The target is a methyltransferase family protein from Halobacteria: MAAETAPTVLDVGCGANKRDPGAIGLDLRAYADVDVVADLDSATGLPFEANRFDEVLAYSVLEHVRDLPQTMAELHRIATPGGTIRGKVPHWRDRNAYVDPTHEQLFDERTFDFWDPTTEHGAMEYFDVEFRVRRARRIRRVQFWKSRPIAFELEVVK

The starting design is a 64-residue minibinder: MRKIIHTNDDGEKFELEASDEIEAYLEEAVKILRARGEEPDDDDLAYDAVYFNEENPTGKLKQI

Co-folded model of the target and the binder:
């Protein structure tokens, strides 16, 4: 019977249409569904307190940030312990990953492992924040010549 | 009537009301993917369903 009036889902890079109507929508531009206009690359961070969201949706947005480690640390901060970061990014083998001049980096199925100390790459301990990679794989589809982005789901460990 | 949720590469979310033709195609898609050693989930099959509907528009697709 807890009050459910405060949204616990954040949709980062939501554009004109939020994926979850009950989410807070965040985007760099003030589209109709955007509740908070903010820049993921802001040096001062996002305008939310720590441990605010049970789930953060990041579909087709992380490829555009200039400082991915900084963004990942900020998403870690604002998500609750055990919360979920879920989304999609283009795979480096797909043409759309590198032809778009607004993309700042490429992604591989193992990119998020660098934040997960239980993996070979995460054991290097490059980053101060920890995720558990629950899923990070390319979409499976009959049309193998079409784009097959990485669908990811990360658990926030803190 | 099966309703399929799809999020495209640009992050836009759609609902597809699958026709009998789309359902039949998805059964074949599962066989093809399994023959490649892949076990598709619902998110994977949504890509196949929307692609088939674009080529053979028997379902109803709307942005949500």
């Amino acid at each position: 019977m807890a009050a459910e009036t405060a949204p616990t889902v954040l949709d980062v890079g939501c554009g004109a249409n939020k994926r979850d109507p009950g989410a807070i929508g965040l985007d760099l531009r003030a589209y109709a569904d955007v509740d908070v206009v903010a820049d993921l690359d802001s040096a001062t961070g996002l305008p939310f307190e720590a441990n605010r969201f049970d789930e953060v949706l990041a579909y087709s947005v992380l490829e555009h940030v200039r400082d991915l480690p900084q963004t990942m640390a900020e998403l870690h901060r604002i998500a609750t312990p055990g919360g979920t970061i879920r989304g999609k990014v283009p795979h480096w083998r797909d043409r759309n990953a590198y032809v778009d001049p607004t993309h700042e980096q490429l992604f591989d199925e193992r990119t998020f492992d660098f934040w997960d100390p239980t993996t070979e790459h995460g054991a290097m301990e490059y980053f101060d924040v920890e995720f558990r990679v629950r899923r990070a794989r390319r979409i499976r589809r009959v049309q193998f010549w079409k784009s097959r982005p990485i669908a990811f789901e990360l658990e926030v460990v803190k | 009537m099966r309703k399929i949720i799809h999020t495209n590469d640009d992050g836009e979310k759609f609902e597809l009301e699958a026709s009998d033709e789309i359902e039949a195609y998805l059964e074949e898609a599962v066989k093809i993917l399994r023959a490649r050693g892949e076990e598709p989930d619902d998110d994977d099959l949504a890509y196949d369903a929307v692609y088939f509907n674009e080529e053979n528009p028997t379902g109803k697709l709307k942005q949500i």

The site is rich in positive charge. Target strands supply K88, R135 and R137, and a loop running from I139 to P149 mixes R140, R141, K146 and R148 with the hydrophobic V142. The binder meets this region mainly with its two helices and the loop between them, while its first two strands and their connecting loop lie by target N17, R19, Y59 and S60.

All structures and effects here are computer predictions, with nothing measured in a laboratory. Each round alters the incumbent, the best design so far, and is compared with it.

Round 1 makes the substitution D43E in helix 2, and predicted binding is improved. The aspartate forms a salt bridge with target R135. Glutamate keeps it, adds another with target K88 and rests against I139. Its extra methylene probably lets the same charge reach more of this basic surface. D43E is carried forward.

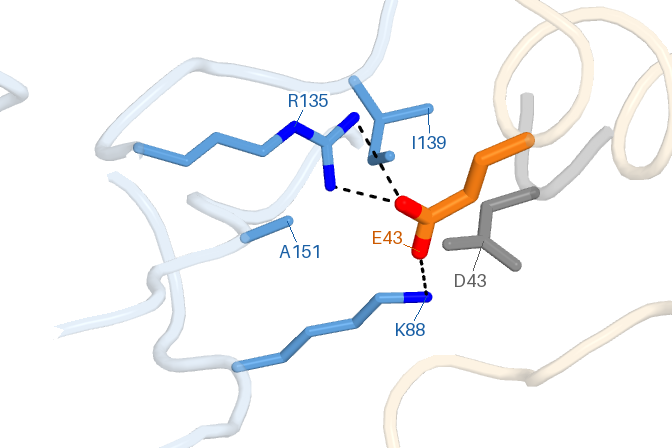
D43E with target K88, R135 and I139, showing the old side chain in gray, the new one in orange and target residues in blue. In every panel, a dashed line is a polar contact in that particular model; the text counts only contacts that most of the models share.

Round 2 combines E12Q in strand 2 with D48N in helix 2, and the modelled interaction gets stronger. Binder E12 only grazes target R19, whereas Q12 hydrogen-bonds to the backbone of N17. At position 48, asparagine keeps the bond to the target's V142 backbone and trades one with Q143 for one with the R140 backbone. Amides can donate hydrogen bonds to backbone carbonyls, as carboxylates cannot, which may help at either position. Both substitutions join the incumbent, their separate shares unknown.

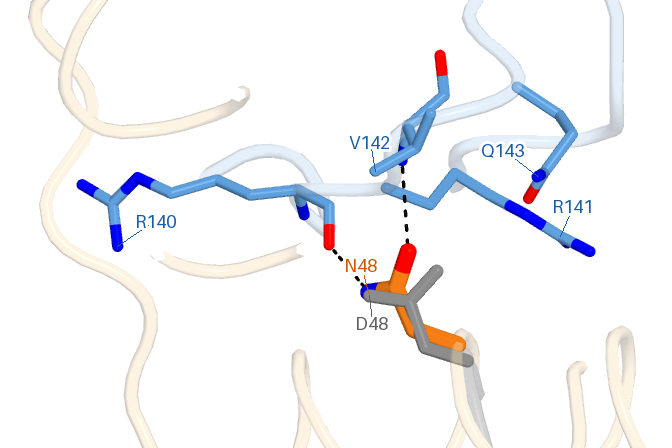
D48N beside target R140, R141, V142 and Q143.

In round 3, N8Y in strand 1 and I32F in helix 1 greatly reduce predicted binding. Phenylalanine touches target V142 just as isoleucine does. Around the tyrosine, however, binder positions 7 and 8 lose their backbone hydrogen bonds to target K88, and binder D9 loses its bonds to S60 and S147. The bulky ring may dislodge this strand, although I32F cannot be cleared of blame.

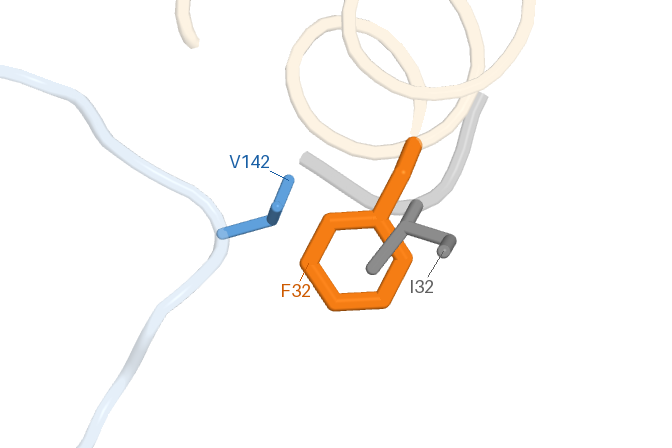
I32F next to target V142.

Round 4 tries E43D with N48D, and the predicted effect is strongly negative. The shorter D43 gives up its salt bridges with target K88 and R135, and D48 lacks the bond to the R140 backbone. Binder Q12 also lets go of target N17, and binder D44 loses a salt bridge with R140. This agrees with the earlier gains without separating the two positions, and E43 and N48 stay.

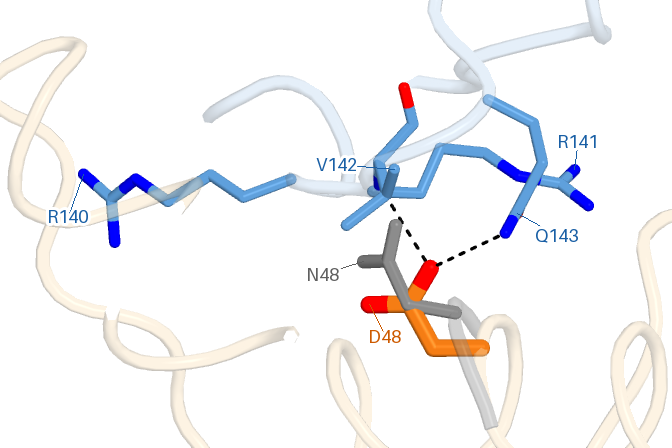
N48D with target R140 through Q143.

Round 5 pairs E39R, in the loop between the helices, with Y51F in helix 2, leaving predicted binding unchanged. Position 39 bonds to target R140 through its own backbone, so the contact survives a reversal of charge. F51 lies against target Q143 and K146 as tyrosine does, suggesting that the hydroxyl adds little. As with any tie, the incumbent stays.

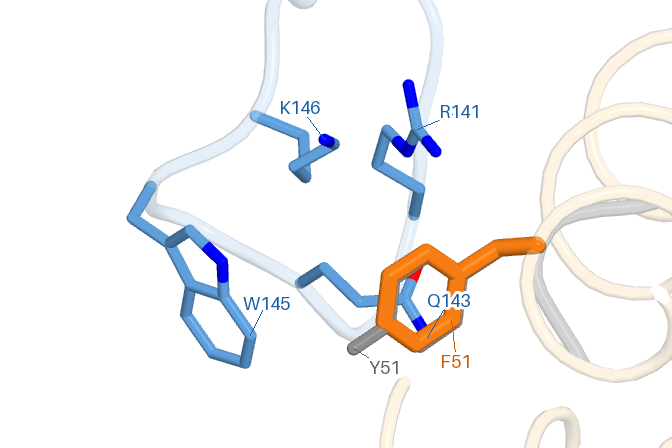
Y51F among target R141, Q143, W145 and K146.

With Y47V in helix 2, round 6 weakens the modelled interaction. Valine still touches target I139 and R141, but the tyrosine's hydrogen bond to K88 is gone. The position seems to need a long side chain that offers both a nonpolar face and a polar tip, so Y47 is retained.

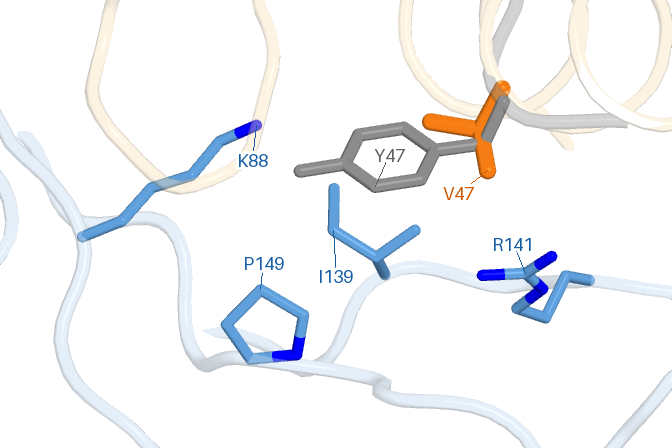
Y47V with target K88, I139, R141 and P149.

Round 7 places R36L in helix 1, and the predicted effect is neutral. Arginine leans on target V142 and hydrogen-bonds to the backbone of R141 and V142, while leucine makes no lasting contact. New interactions, from binder N48 to target Q143 and from binder Y51 to target W145, may offset the loss.

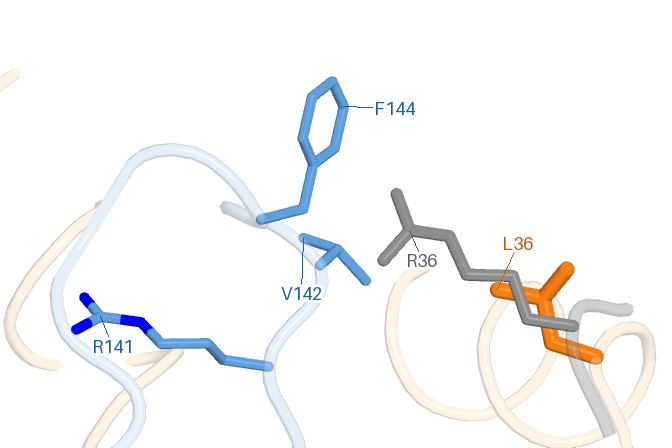
R36L near target R141, V142 and F144.

Round 8 tests L33Y, also in helix 1, and predicted binding falls sharply. Leucine sits against target R141 and V142. Tyrosine touches these and R140, and bonds to the R141 and V142 backbone, while binder R36 loses its hold there. Since losing the R36 contacts is tolerated in round 7, the contacts alone do not explain the drop; the larger ring may fit poorly. L33 stays.

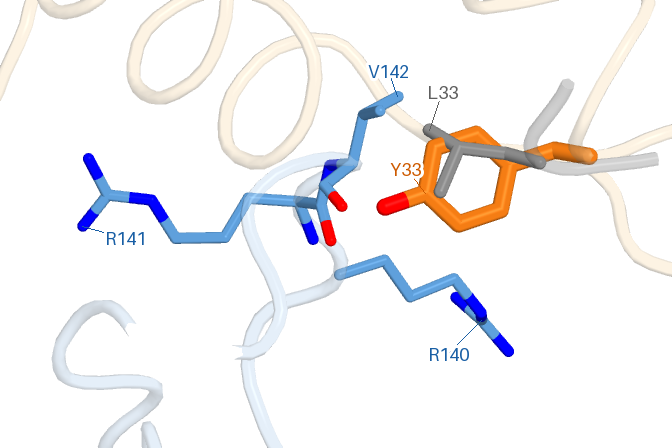
L33Y against target R140, R141 and V142.

Q12N, in round 9, makes no appreciable difference to predicted binding. The shorter amide no longer bonds to the target's N17 backbone and merely brushes R19, so that hydrogen bond from strand 2 appears to be worth little.

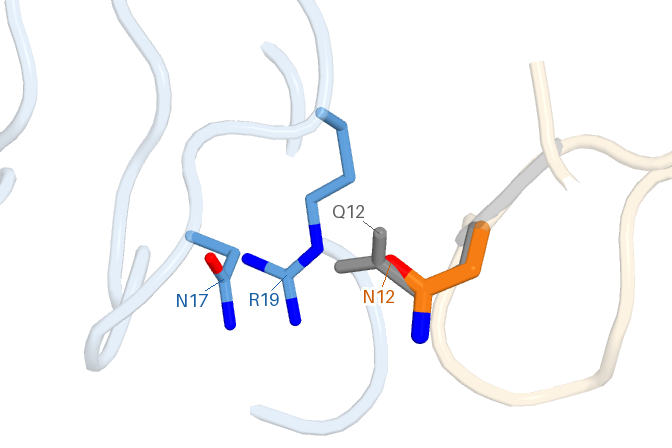
Q12N with target N17 and R19.

Round 10 introduces E38Q between the helices, and the modelled interaction holds steady. Glutamine remains against target R140 but forfeits the glutamate's salt bridge with R148. An ion pair between loops may gain little over the same charges surrounded by water.

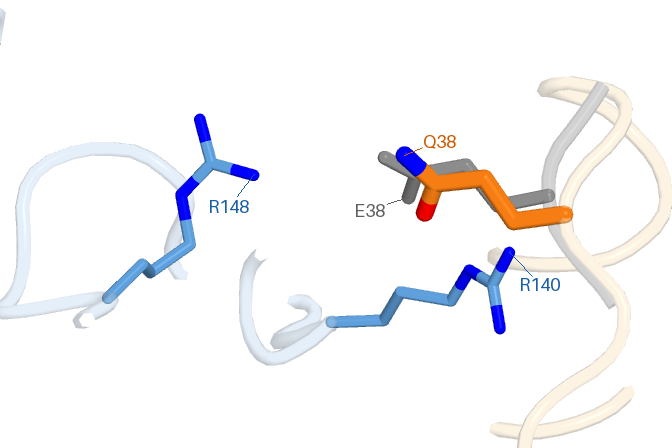
E38Q beside target R140 and R148.

In round 11, Y51H leaves predicted binding about the same. The smaller ring keeps contact with target Q143 but not K146, and binder N48 stops touching target R141. The tyrosine's contact with the lysine thus seems dispensable.

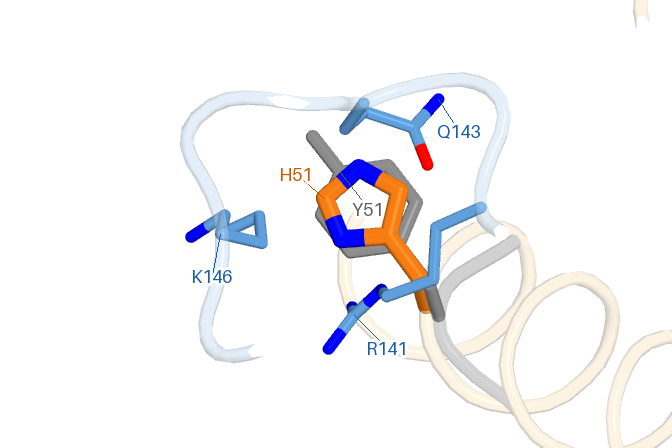
Y51H with target R141, Q143 and K146.

Round 12 makes D44V in helix 2, with a severely negative predicted effect. The aspartate forms salt bridges with target R137 and R140 and hydrogen-bonds to the R140 backbone. Valine can do none of this, and the variant cannot be placed on the target with any certainty. D44 is retained and probably serves as an anchor.

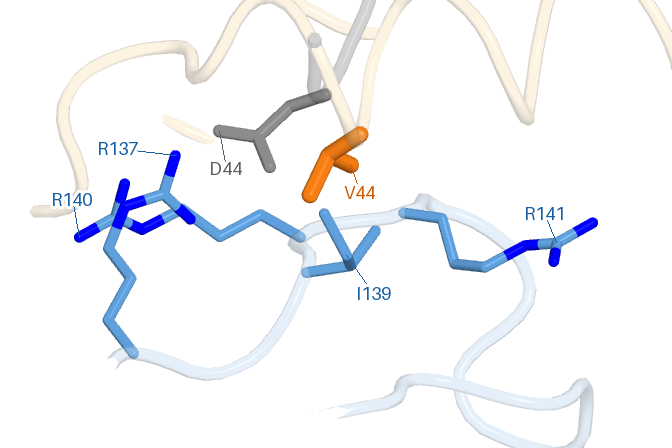
D44V laid onto the incumbent's pose, with target R137, I139, R140 and R141.

Round 13 brings together D9Q, in the loop after strand 1, and Y51Q, and predicted binding is unchanged. Q9 reproduces the aspartate's contacts with target S60, S147 and P149, so charge appears unnecessary there. Q51 stays against target Q143 and K146 and adds a hydrogen bond to R141. Elsewhere, binder E55 replaces Y25 as a partner for target Q143, and binder Q12 releases N17. These shifts may be minor or may cancel.

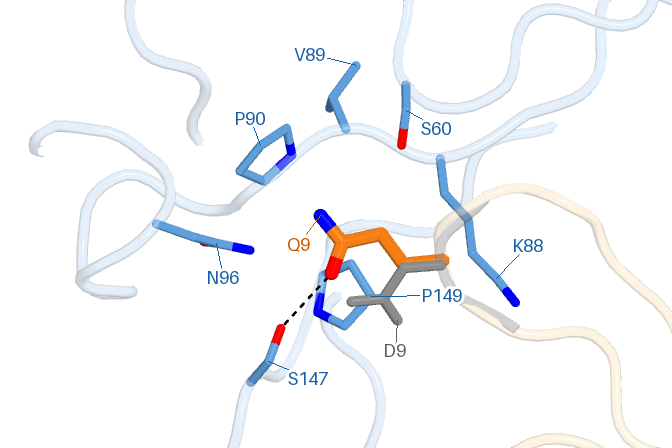
D9Q among target S60, K88, S147 and P149.

Round 14 combines D10N, in that same loop, with N48G, and the modelled interaction gets weaker. Position 10 keeps its backbone bond to target R19, while its side chain switches from S60 to R19. Glycine loses the bonds that N48 makes to the target's R140 and V142 backbone, and binder Q12 again releases N17. Because glycine also tends to destabilize helices, N48G is the likelier cause, though it is not tested alone. Neither substitution is kept.

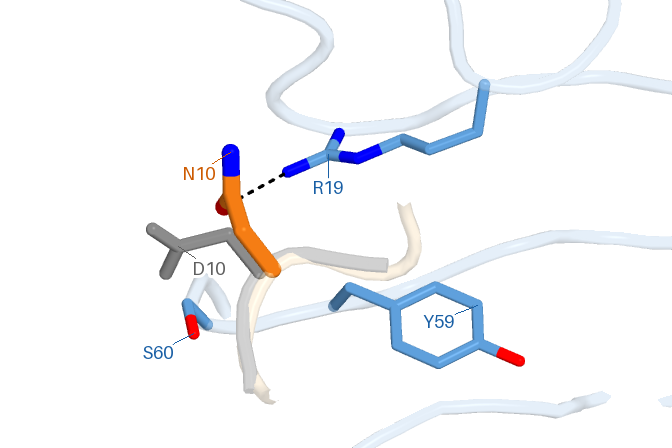
D10N with target R19, Y59 and S60.

In round 15, D44V and Y47I together leave predicted binding greatly reduced. Helix 2 loses both the carboxylate that pairs with target R137 and R140 and the hydroxyl that bonds to K88, and no reliable arrangement of the complex emerges. D44V alone does similar damage, so this says little about isoleucine at position 47. The incumbent stands.

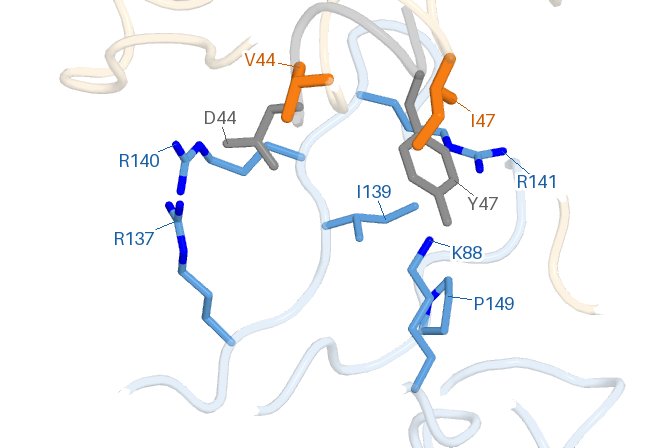
Y47I and D44V with target K88, R137, I139, R140 and R141.

Round 16 tries Y51D, and the predicted effect is positive. Aspartate preserves the contacts with target Q143 and K146 and forms salt bridges with R141 and K146. Binder E54 also pairs with K146, while binder Y25 loses its bond to Q143. Variants with phenylalanine, histidine or glutamine here all tie with tyrosine, which points to negative charge as the useful property. Y51D enters the incumbent.

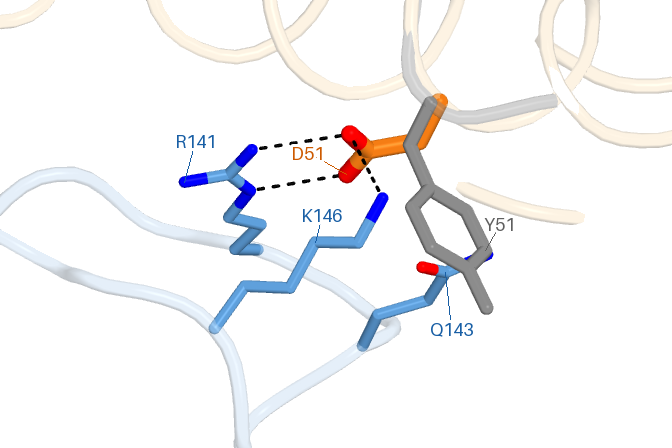
Y51D beside target R141, Q143 and K146.

Round 17 pairs D10K with Q12E, and the modelled interaction is neither stronger nor weaker. Lysine drops the side-chain bond to target S60 but keeps the backbone bond to R19. E12 loses touch with target N17, and binder E55 gains a bond to Q143. This tolerance hints that D48N matters more than E12Q in round 2.

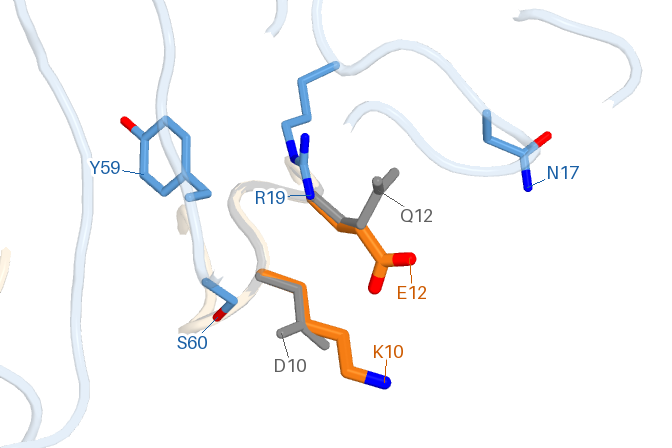
D10K and Q12E with target N17, R19, Y59 and S60.

D41Y, just before helix 2, has a neutral predicted effect in round 18. The aspartate's salt bridges with target R135 and R137 give way to a ring lying against R137. Binder D44 also loses its bridge to R140, while binder E55 bonds to Q143. Aromatic rings often pair well with arginine, which may compensate.

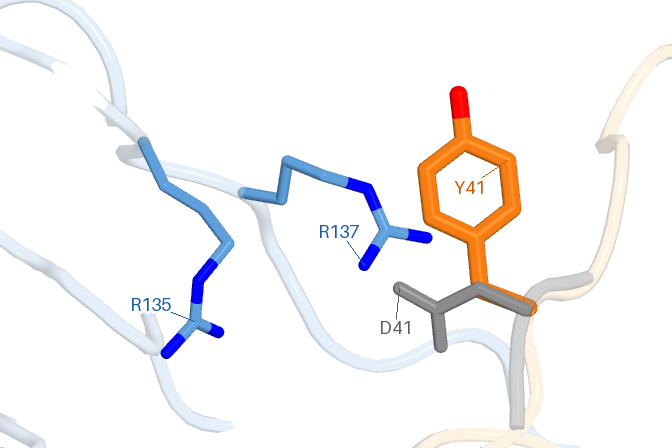
D41Y next to target R135 and R137.

Round 19 tests D10N with I32M, and predicted binding stays level. N10 again exchanges target S60 for R19, and methionine covers V142 as isoleucine does. Binder R36 comes near the like-charged target R148 without evident cost. The result strengthens the case against N48G in round 14.

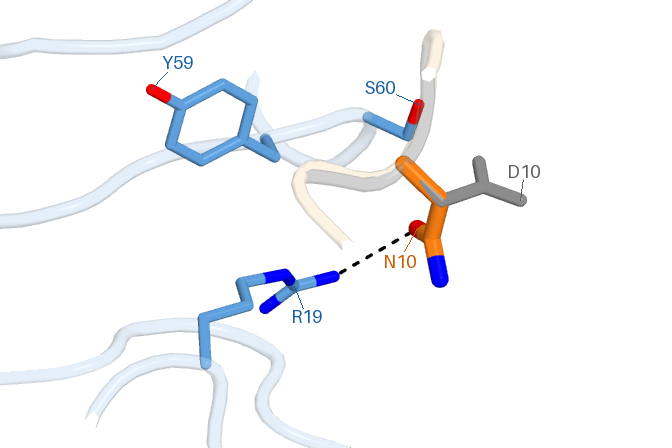
D10N near target R19, Y59 and S60.

The best design overall is the round 16 variant, carrying E12Q, D43E, D48N and Y51D: MRKIIHTNDDGQKFELEASDEIEAYLEEAVKILRARGEEPDDEDLAYNAVDFNEENPTGKLKQI

Its predicted binding is much improved over the start, and its interface is modelled with confidence.

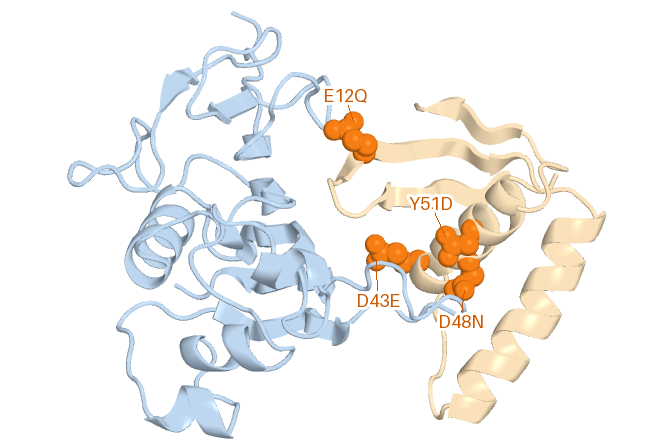
The whole final complex, with the target in pale blue, the binder in pale orange and side chains that differ from the start as orange spheres.

Against this target, the predictions favor a binder whose helix 2 carries the interface with well-placed acids: D44 for target R137 and R140, the longer E43 for K88 and R135, and D51 for R141 and K146. Between them, they favor tyrosine at 47 to reach target K88 and, on the evidence of paired substitutions, asparagine at 48 to bond with the target loop's backbone. They also favor leucine at 33 and a strand 1 whose backbone stays bonded to target K88.

Not every contact is needed: binder positions 9, 10, 12, 32, 36, 38, 39 and 41 each accept a substitution with little predicted change, sometimes despite a lost salt bridge. The changes to avoid are valine at 44 or 47, tyrosine at 33 and, less certainly, tyrosine at 8 or glycine at 48.